An arginine on a target loop anchors one end of this site, held between acidic side chains of the binder. The target is a DUF4136 domain-containing protein from Flavobacteriaceae, and its partner is a 66-residue helical minibinder. Every structure and binding effect here is computed, not measured.

Target sequence: MKKILLLFAVLFSLGMTAQNQKVKYVNLKWAYDFQDKTNEYRLNTALKQKMEELGYTVYFDNEMPQEVRLDPCVEYVGDLSRGKGSLSTELTFVLKDCKGNIVFNNSGVSRLKKHNKSYMDALQNIFKYSTIGRLKIN

Starting binder: NDPSQSYEEEGGIAGEIYRAMKRDYEEQAERLRRSGSPNAPAQIDRATRQYVQAVRELDEAVEAAQ

Predicted starting complex, target first:
Amino acid sequence: MKKILLLFAVLFSLGMTAQNQKVKYVNLKWAYDFQDKTNEYRLNTALKQKMEELGYTVYFDNEMPQEVRLDPCVEYVGDLSRGKGSLSTELTFVLKDCKGNIVFNNSGVSRLKKHNKSYMDALQNIFKYSTIGRLKIN
Amino acid sequence: NDPSQSYEEEGGIAGEIYRAMKRDYEEQAERLRRSGSPNAPAQIDRATRQYVQAVRELDEAVEAAQ
């Protein structure tokens, strides 16, 4: 009995440790639904850079690393969307884990007149005061 | 300060209201971030949602006046 409980505790700890502290990758798209072309307004490159600053390795679209193919729970999947308003640019960034839990969800807005400025401003505002530090990196 | 942001900022009363709302939000968020409170992340998230909604309402009012 004690040896069986110890083995169960070890297996349980390994699973929790891997899932809780082992997300290494972020999957992004090169073009989200609101974008007319790859990396429009340089948003996707900026997201990649932000995720790398936080310690993640980014891959785009279907270029999945072997480690993710073997264990989907070592990645977050990122989604960027735009609000419908015409006077302000509103962007929302969401990260989900392998179980579909939202681990980050924040929005940024900009009222800058030019789209090549307002989109980047809105994106930067997503992370300026965000609680992204709730994403654990060990 | 980005010079292009300064050059292209909206003028008039709507611009002044936006800048005041943005300033108030940013001061609140920074105060919460610096507080070190375990509740600060949730409070910042709530303040952000309220700010984003206020900007939507300002936009709607401006469009209705045009």

That arginine, R111, pairs with binder E10 and D59. The binder's third helix crosses the target's strands at V109, while its second rests against target Y129. Each round makes swaps in the working design, the best binder so far.

Round 1 combines P41L, V55Q and E63K in helix 3. P41 touches target T131 and R134, V55 touches target V109, and E63 touches target S86 and L87. Predicted binding seems far weaker than for the working design. No reliable pose emerges, and the blame cannot be divided.

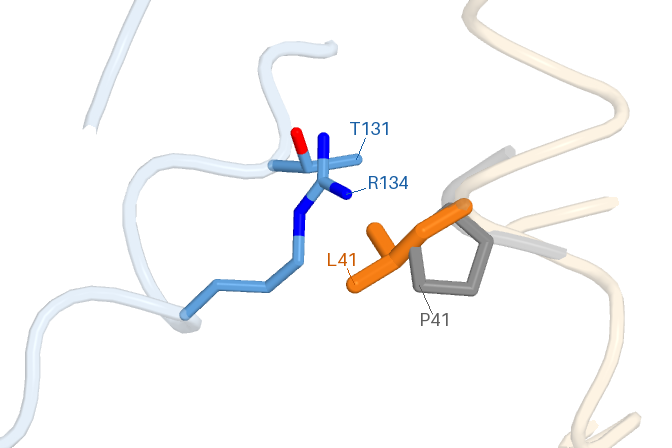
P41L overlaid on the earlier pose near target T131 and R134, with the old side chain gray, the new orange and target residues blue. Here and below, any dashes link polar atoms that lie close in one sampled model; some don't hold up in repeat predictions, and the text doesn't count them.

Round 2 tries E8D, A29R and D59S. E8 grazes target K113, A29 meets target Y129, and D59 engages target L87, S88 and R111. In simulations, the variant is predicted to bind much less favorably. Its placement is uncertain; a lost salt bridge or crowding at Y129 could be responsible.

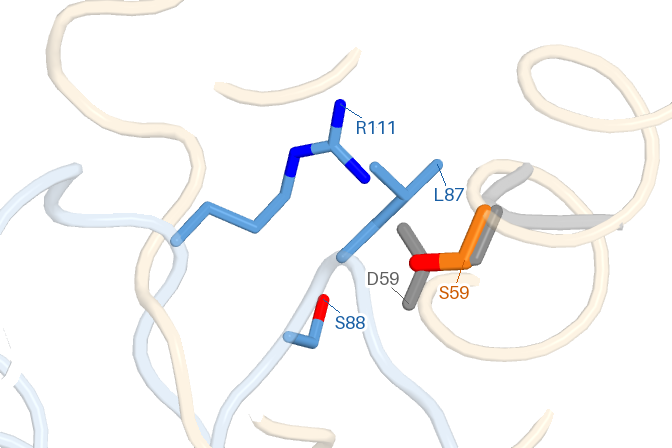
D59S overlaid on the earlier pose, with target L87, S88 and R111.

Next come A14E, V55T and D59Q. A14 has no steady partner, V55 covers target V109, and D59 pairs with target R111. Together the swaps hurt predicted binding badly. No convincing complex forms, perhaps because glutamine lacks the charge and threonine makes a nonpolar contact more polar.

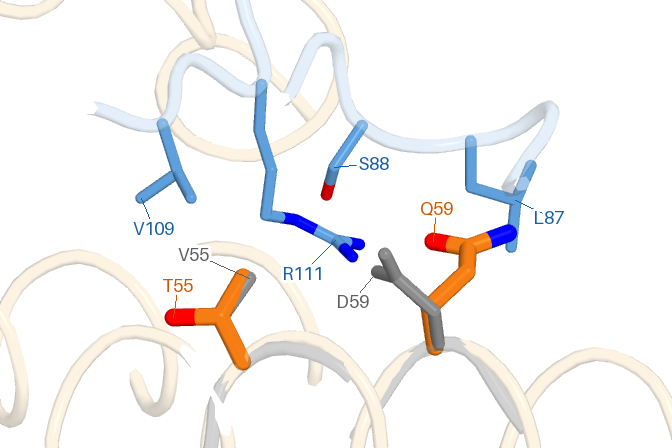
D59Q and V55T overlaid on the earlier pose, with target L87, S88, V109 and R111.

Round 4 makes E9W, at a loop position with no lasting target contact. When it is modeled, the complex is strongly destabilized and has no dependable pose. The contacts don't explain this.

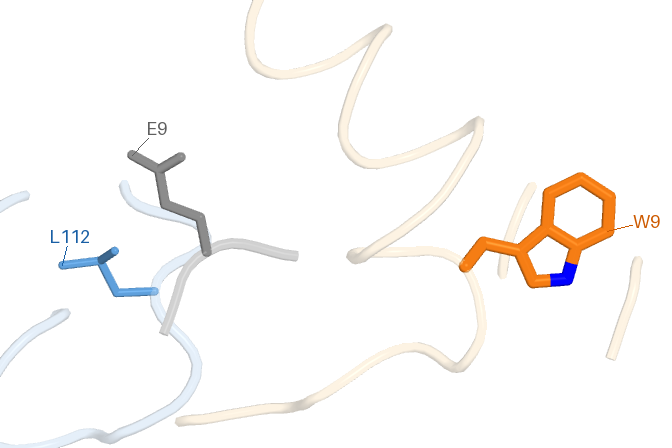
E9W overlaid on the earlier pose, near target L112.

Round 5 brings R33L, Y51F and V52I. R33 has no regular partner, Y51 lies against target V109, and V52 against target E90 and S107. Predicted binding seems far stronger, and this becomes the working design. F51 keeps V109, I52 additionally reaches target G108 and V109, and L33 makes no steady contact. Elsewhere, binder E8 gains a salt bridge to target K117, E30 settles against target Y129, and D45 loses its hydrogen bond to target T131. Fuller nonpolar coverage of the strand plausibly helps, though no swap is isolated.

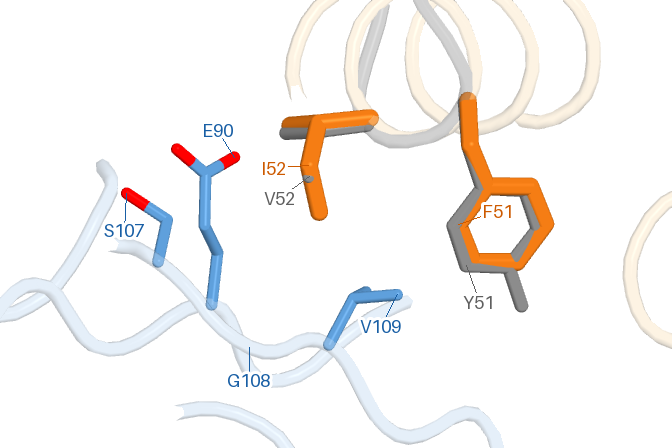
V52I and Y51F with target E90, S107, G108 and V109.

Round 6 tests D59P alone, replacing the aspartate that meets target L87, S88 and R111. From the simulations, the variant is expected to bind far less favorably, and it cannot be placed reliably. Proline removes the charge and probably distorts helix 3 too.

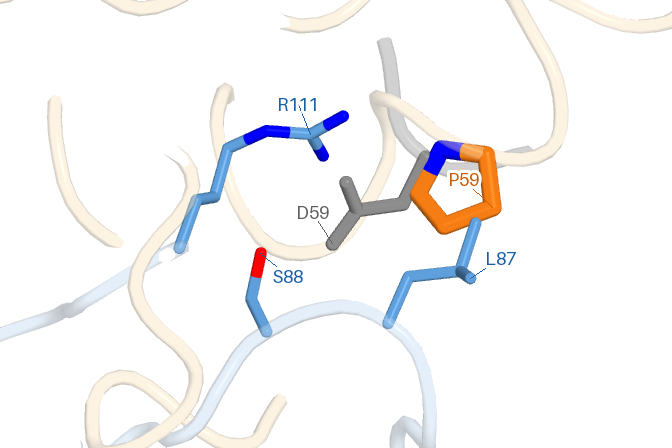
D59P overlaid on the earlier pose, with target L87, S88 and R111.

Now take I44W, F51I and D59I, at positions touching target Y129, V109 and the L87, S88 and R111 cluster, respectively. They severely hurt predicted binding. Without a trustworthy pose, I can only suspect the missing carboxylate or tryptophan's bulk.

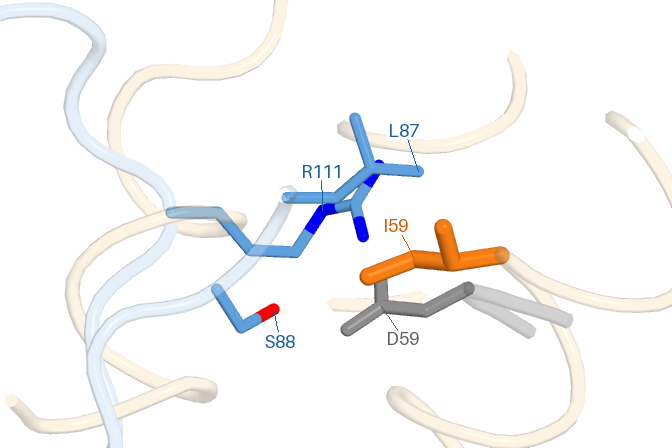
D59I overlaid on the earlier pose, with target L87, S88 and R111.

Round 8 combines E8D, E9A and E30F. E8 holds target K113 and K117, E9 brushes target L112 and K113, and E30 hydrogen-bonds to target Y129. The modeled complex is greatly destabilized, leaving no clear pose. Phenylalanine cannot keep that hydrogen bond, and this second setback involving E9 hints that its glutamate matters.

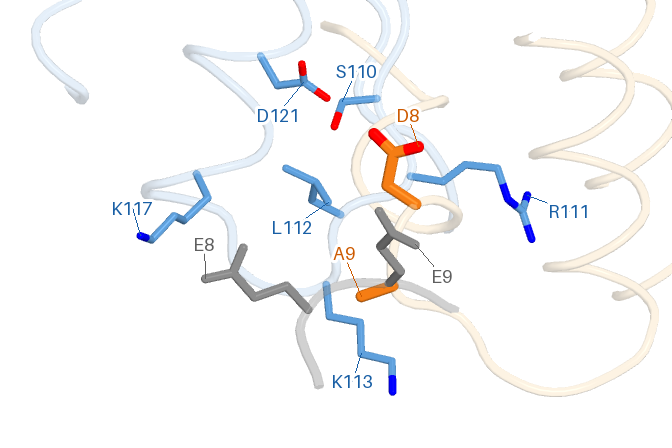
E8D and E9A overlaid on the earlier pose, near target L112, K113 and K117.

Round 9 makes E10D, F51S and V55S. E10 pairs with target R111, while F51 and V55 cover target V109. Predicted binding seems weaker. The binder sits differently, with both serines hydrogen-bonding to target R42 and D10 unpartnered. Stripping the nonpolar face probably undermines the original arrangement.

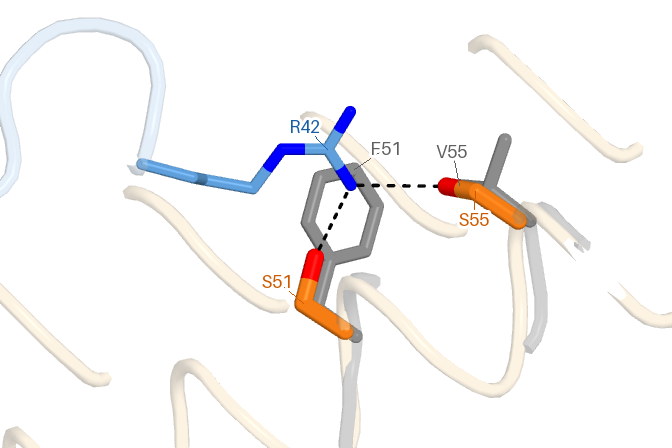
V55S and F51S near target R42, with the old binder overlaid on the new pose.

Round 10 isolates E63K. The glutamate hydrogen-bonds to target S86 and leans on L87. In simulations, the variant is predicted to bind far less favorably, with no settled placement. Lysine cannot accept a hydrogen bond, and its charge may suit this basic region poorly. This swap could by itself account for round 1.

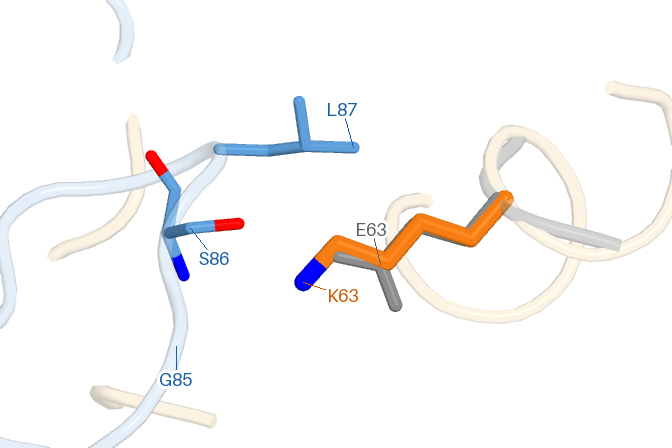
E63K overlaid on the earlier pose, with target G85, S86 and L87.

Consider D45Q, at a helix 3 position now lacking a steady partner. It leaves predicted binding about unchanged. Glutamine just grazes target N105, and binder E26 loses its salt bridge to target K128, suggesting that bridge is dispensable.

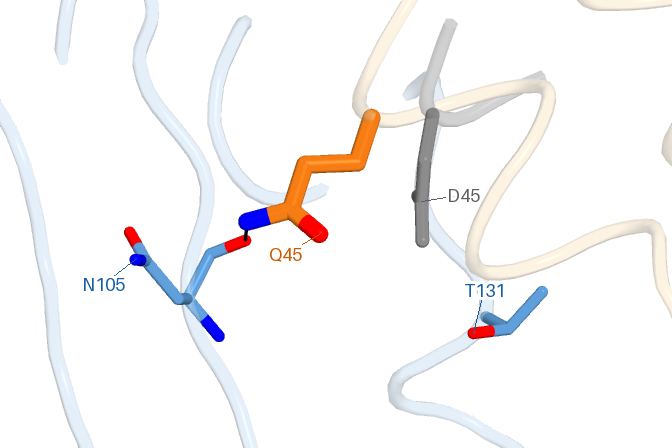
D45Q with target N105 and T131.

Round 12 makes I44F, where isoleucine rests on target Y129. In the model, the complex is sharply destabilized. The ring reaches target Y129, S130, T131 and R134, but the binder shifts and its P41 leaves T131. Despite touching more, a large aromatic seems to fit poorly, consistent with the tryptophan in round 7.

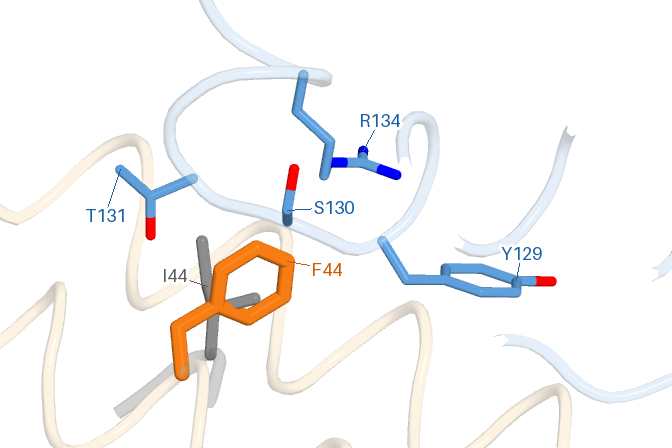
I44F with target Y129, S130, T131 and R134.

Round 13 tries E8F in helix 1. E8 shares a backbone hydrogen bond with target K113 and a salt bridge with K117. Predicted binding seems level with the working design. Phenylalanine only skims K113, so those polar contacts apparently add little.

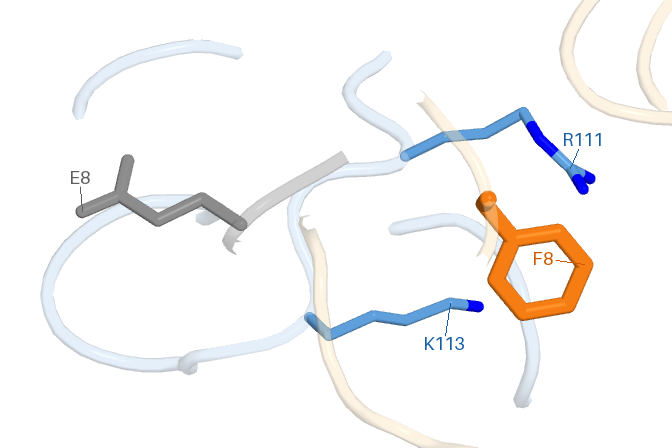
E8F near target R111 and K113, with the old binder overlaid on the new pose.

Round 14 makes E10Y, replacing the loop glutamate paired with target R111. In simulations, the variant is predicted to bind more favorably, and it becomes the working design. Tyrosine lies against target L87, R111 and K113, and binder D59 gains a hydrogen bond to the target's S88 backbone. The ring probably covers the leucine and the basic residues' hydrocarbon stems while D59 still supplies the countercharge.

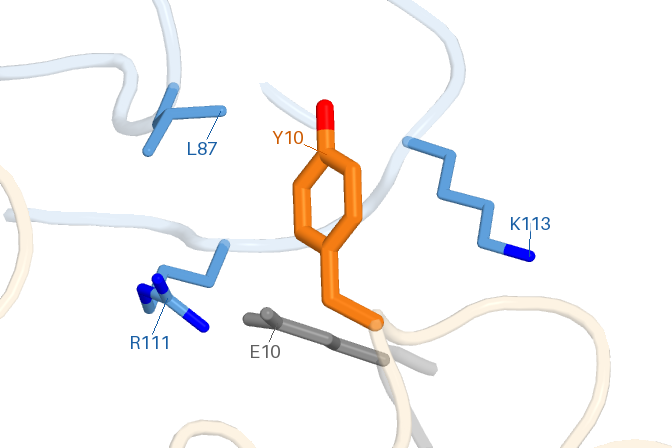
E10Y with target L87, R111 and K113.

Turn to L33E in helix 2, where leucine now touches target Y129. It makes no real difference to predicted binding. Glutamate keeps that contact, so a hydrophobic side chain seems unnecessary. The working design retains leucine.

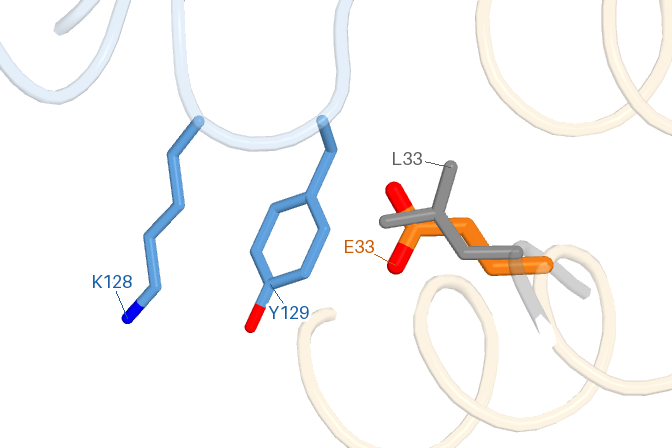
L33E with target K128 and Y129.

Round 16 tests P41E, where proline sits against target T131 and R134. The modeled complex is essentially unaffected, and proline stays. Glutamate keeps T131 and forms a salt bridge with R134, perhaps gaining only what it pays to shed water.

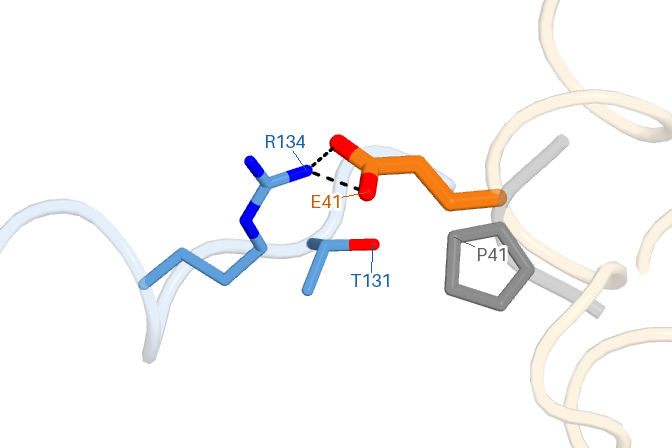
P41E with target T131 and R134.

Round 17 joins E8D, G11E and P41E. E8 holds target K113 and K117, loop residue G11 has no steady partner, and P41 meets target T131 and R134. Predicted binding seems level, so none is kept. D8 preserves its partners, E11 finds none, and E41 bonds to T131 and R134. Target Y129 loses its hydrogen bond with binder E30 and its contact with I44, possibly offsetting any gain.

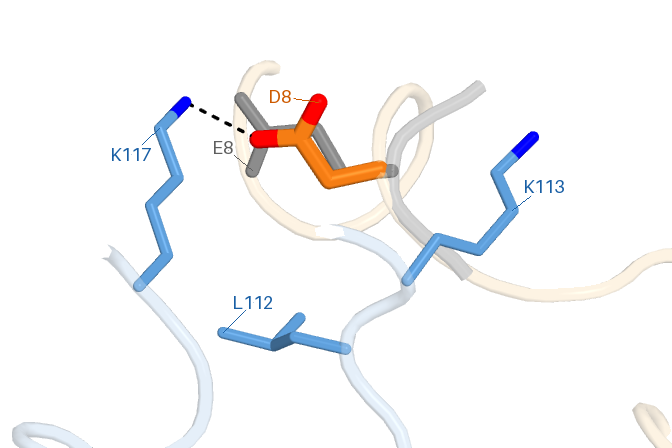
E8D with target L112, K113 and K117.

Look at A14D in helix 2, where alanine lightly brushes target R111. It hardly changes predicted binding and is not retained. Aspartate forms a salt bridge with R111, which may be redundant beside that of binder D59.

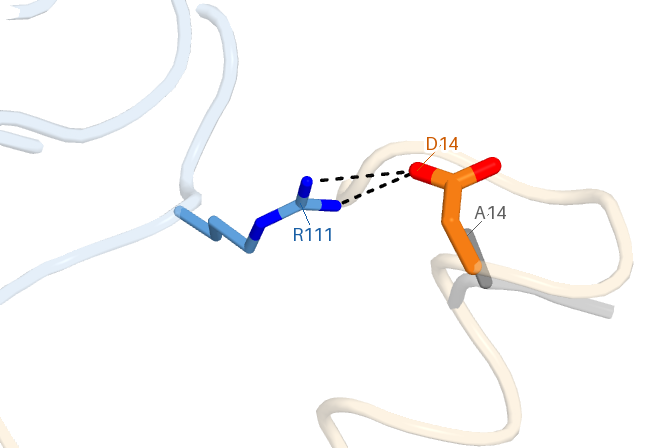
A14D with target R111.

The best design, from round 14, carries E10Y, R33L, Y51F and V52I and is predicted to bind far better than the start.

Final binder: NDPSQSYEEYGGIAGEIYRAMKRDYEEQAERLLRSGSPNAPAQIDRATRQFIQAVRELDEAVEAAQ

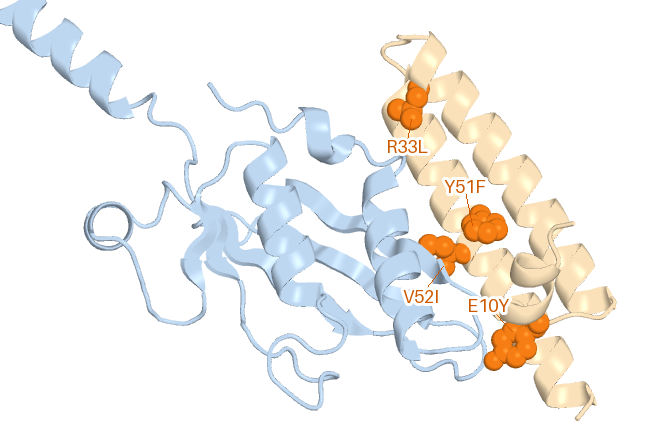
The final complex, with the target pale blue, the binder pale orange and side chains that differ from the start as orange spheres.

For this target, the predictions favor a nonpolar patch of binder F51, I52 and V55 over target V109, and an aromatic at binder position 10 against target L87, R111 and K113. They also favor acids at binder 59, facing target S88 and R111, and at binder 63, facing target S86. Every variant lacking D59 fares much worse, although only proline is tested alone. Near target Y129, binder position 44 prefers isoleucine to a large ring, while binder positions 8, 14, 33, 41 and 45 tolerate at least some change.

The models argue against polar residues in the central patch, lysine at 63, proline at 59 and casual replacement of binder E9. Extra salt bridges at the edges bring no predicted benefit; the improvements accompany broader packing with the acidic contacts of D59 and E63 intact.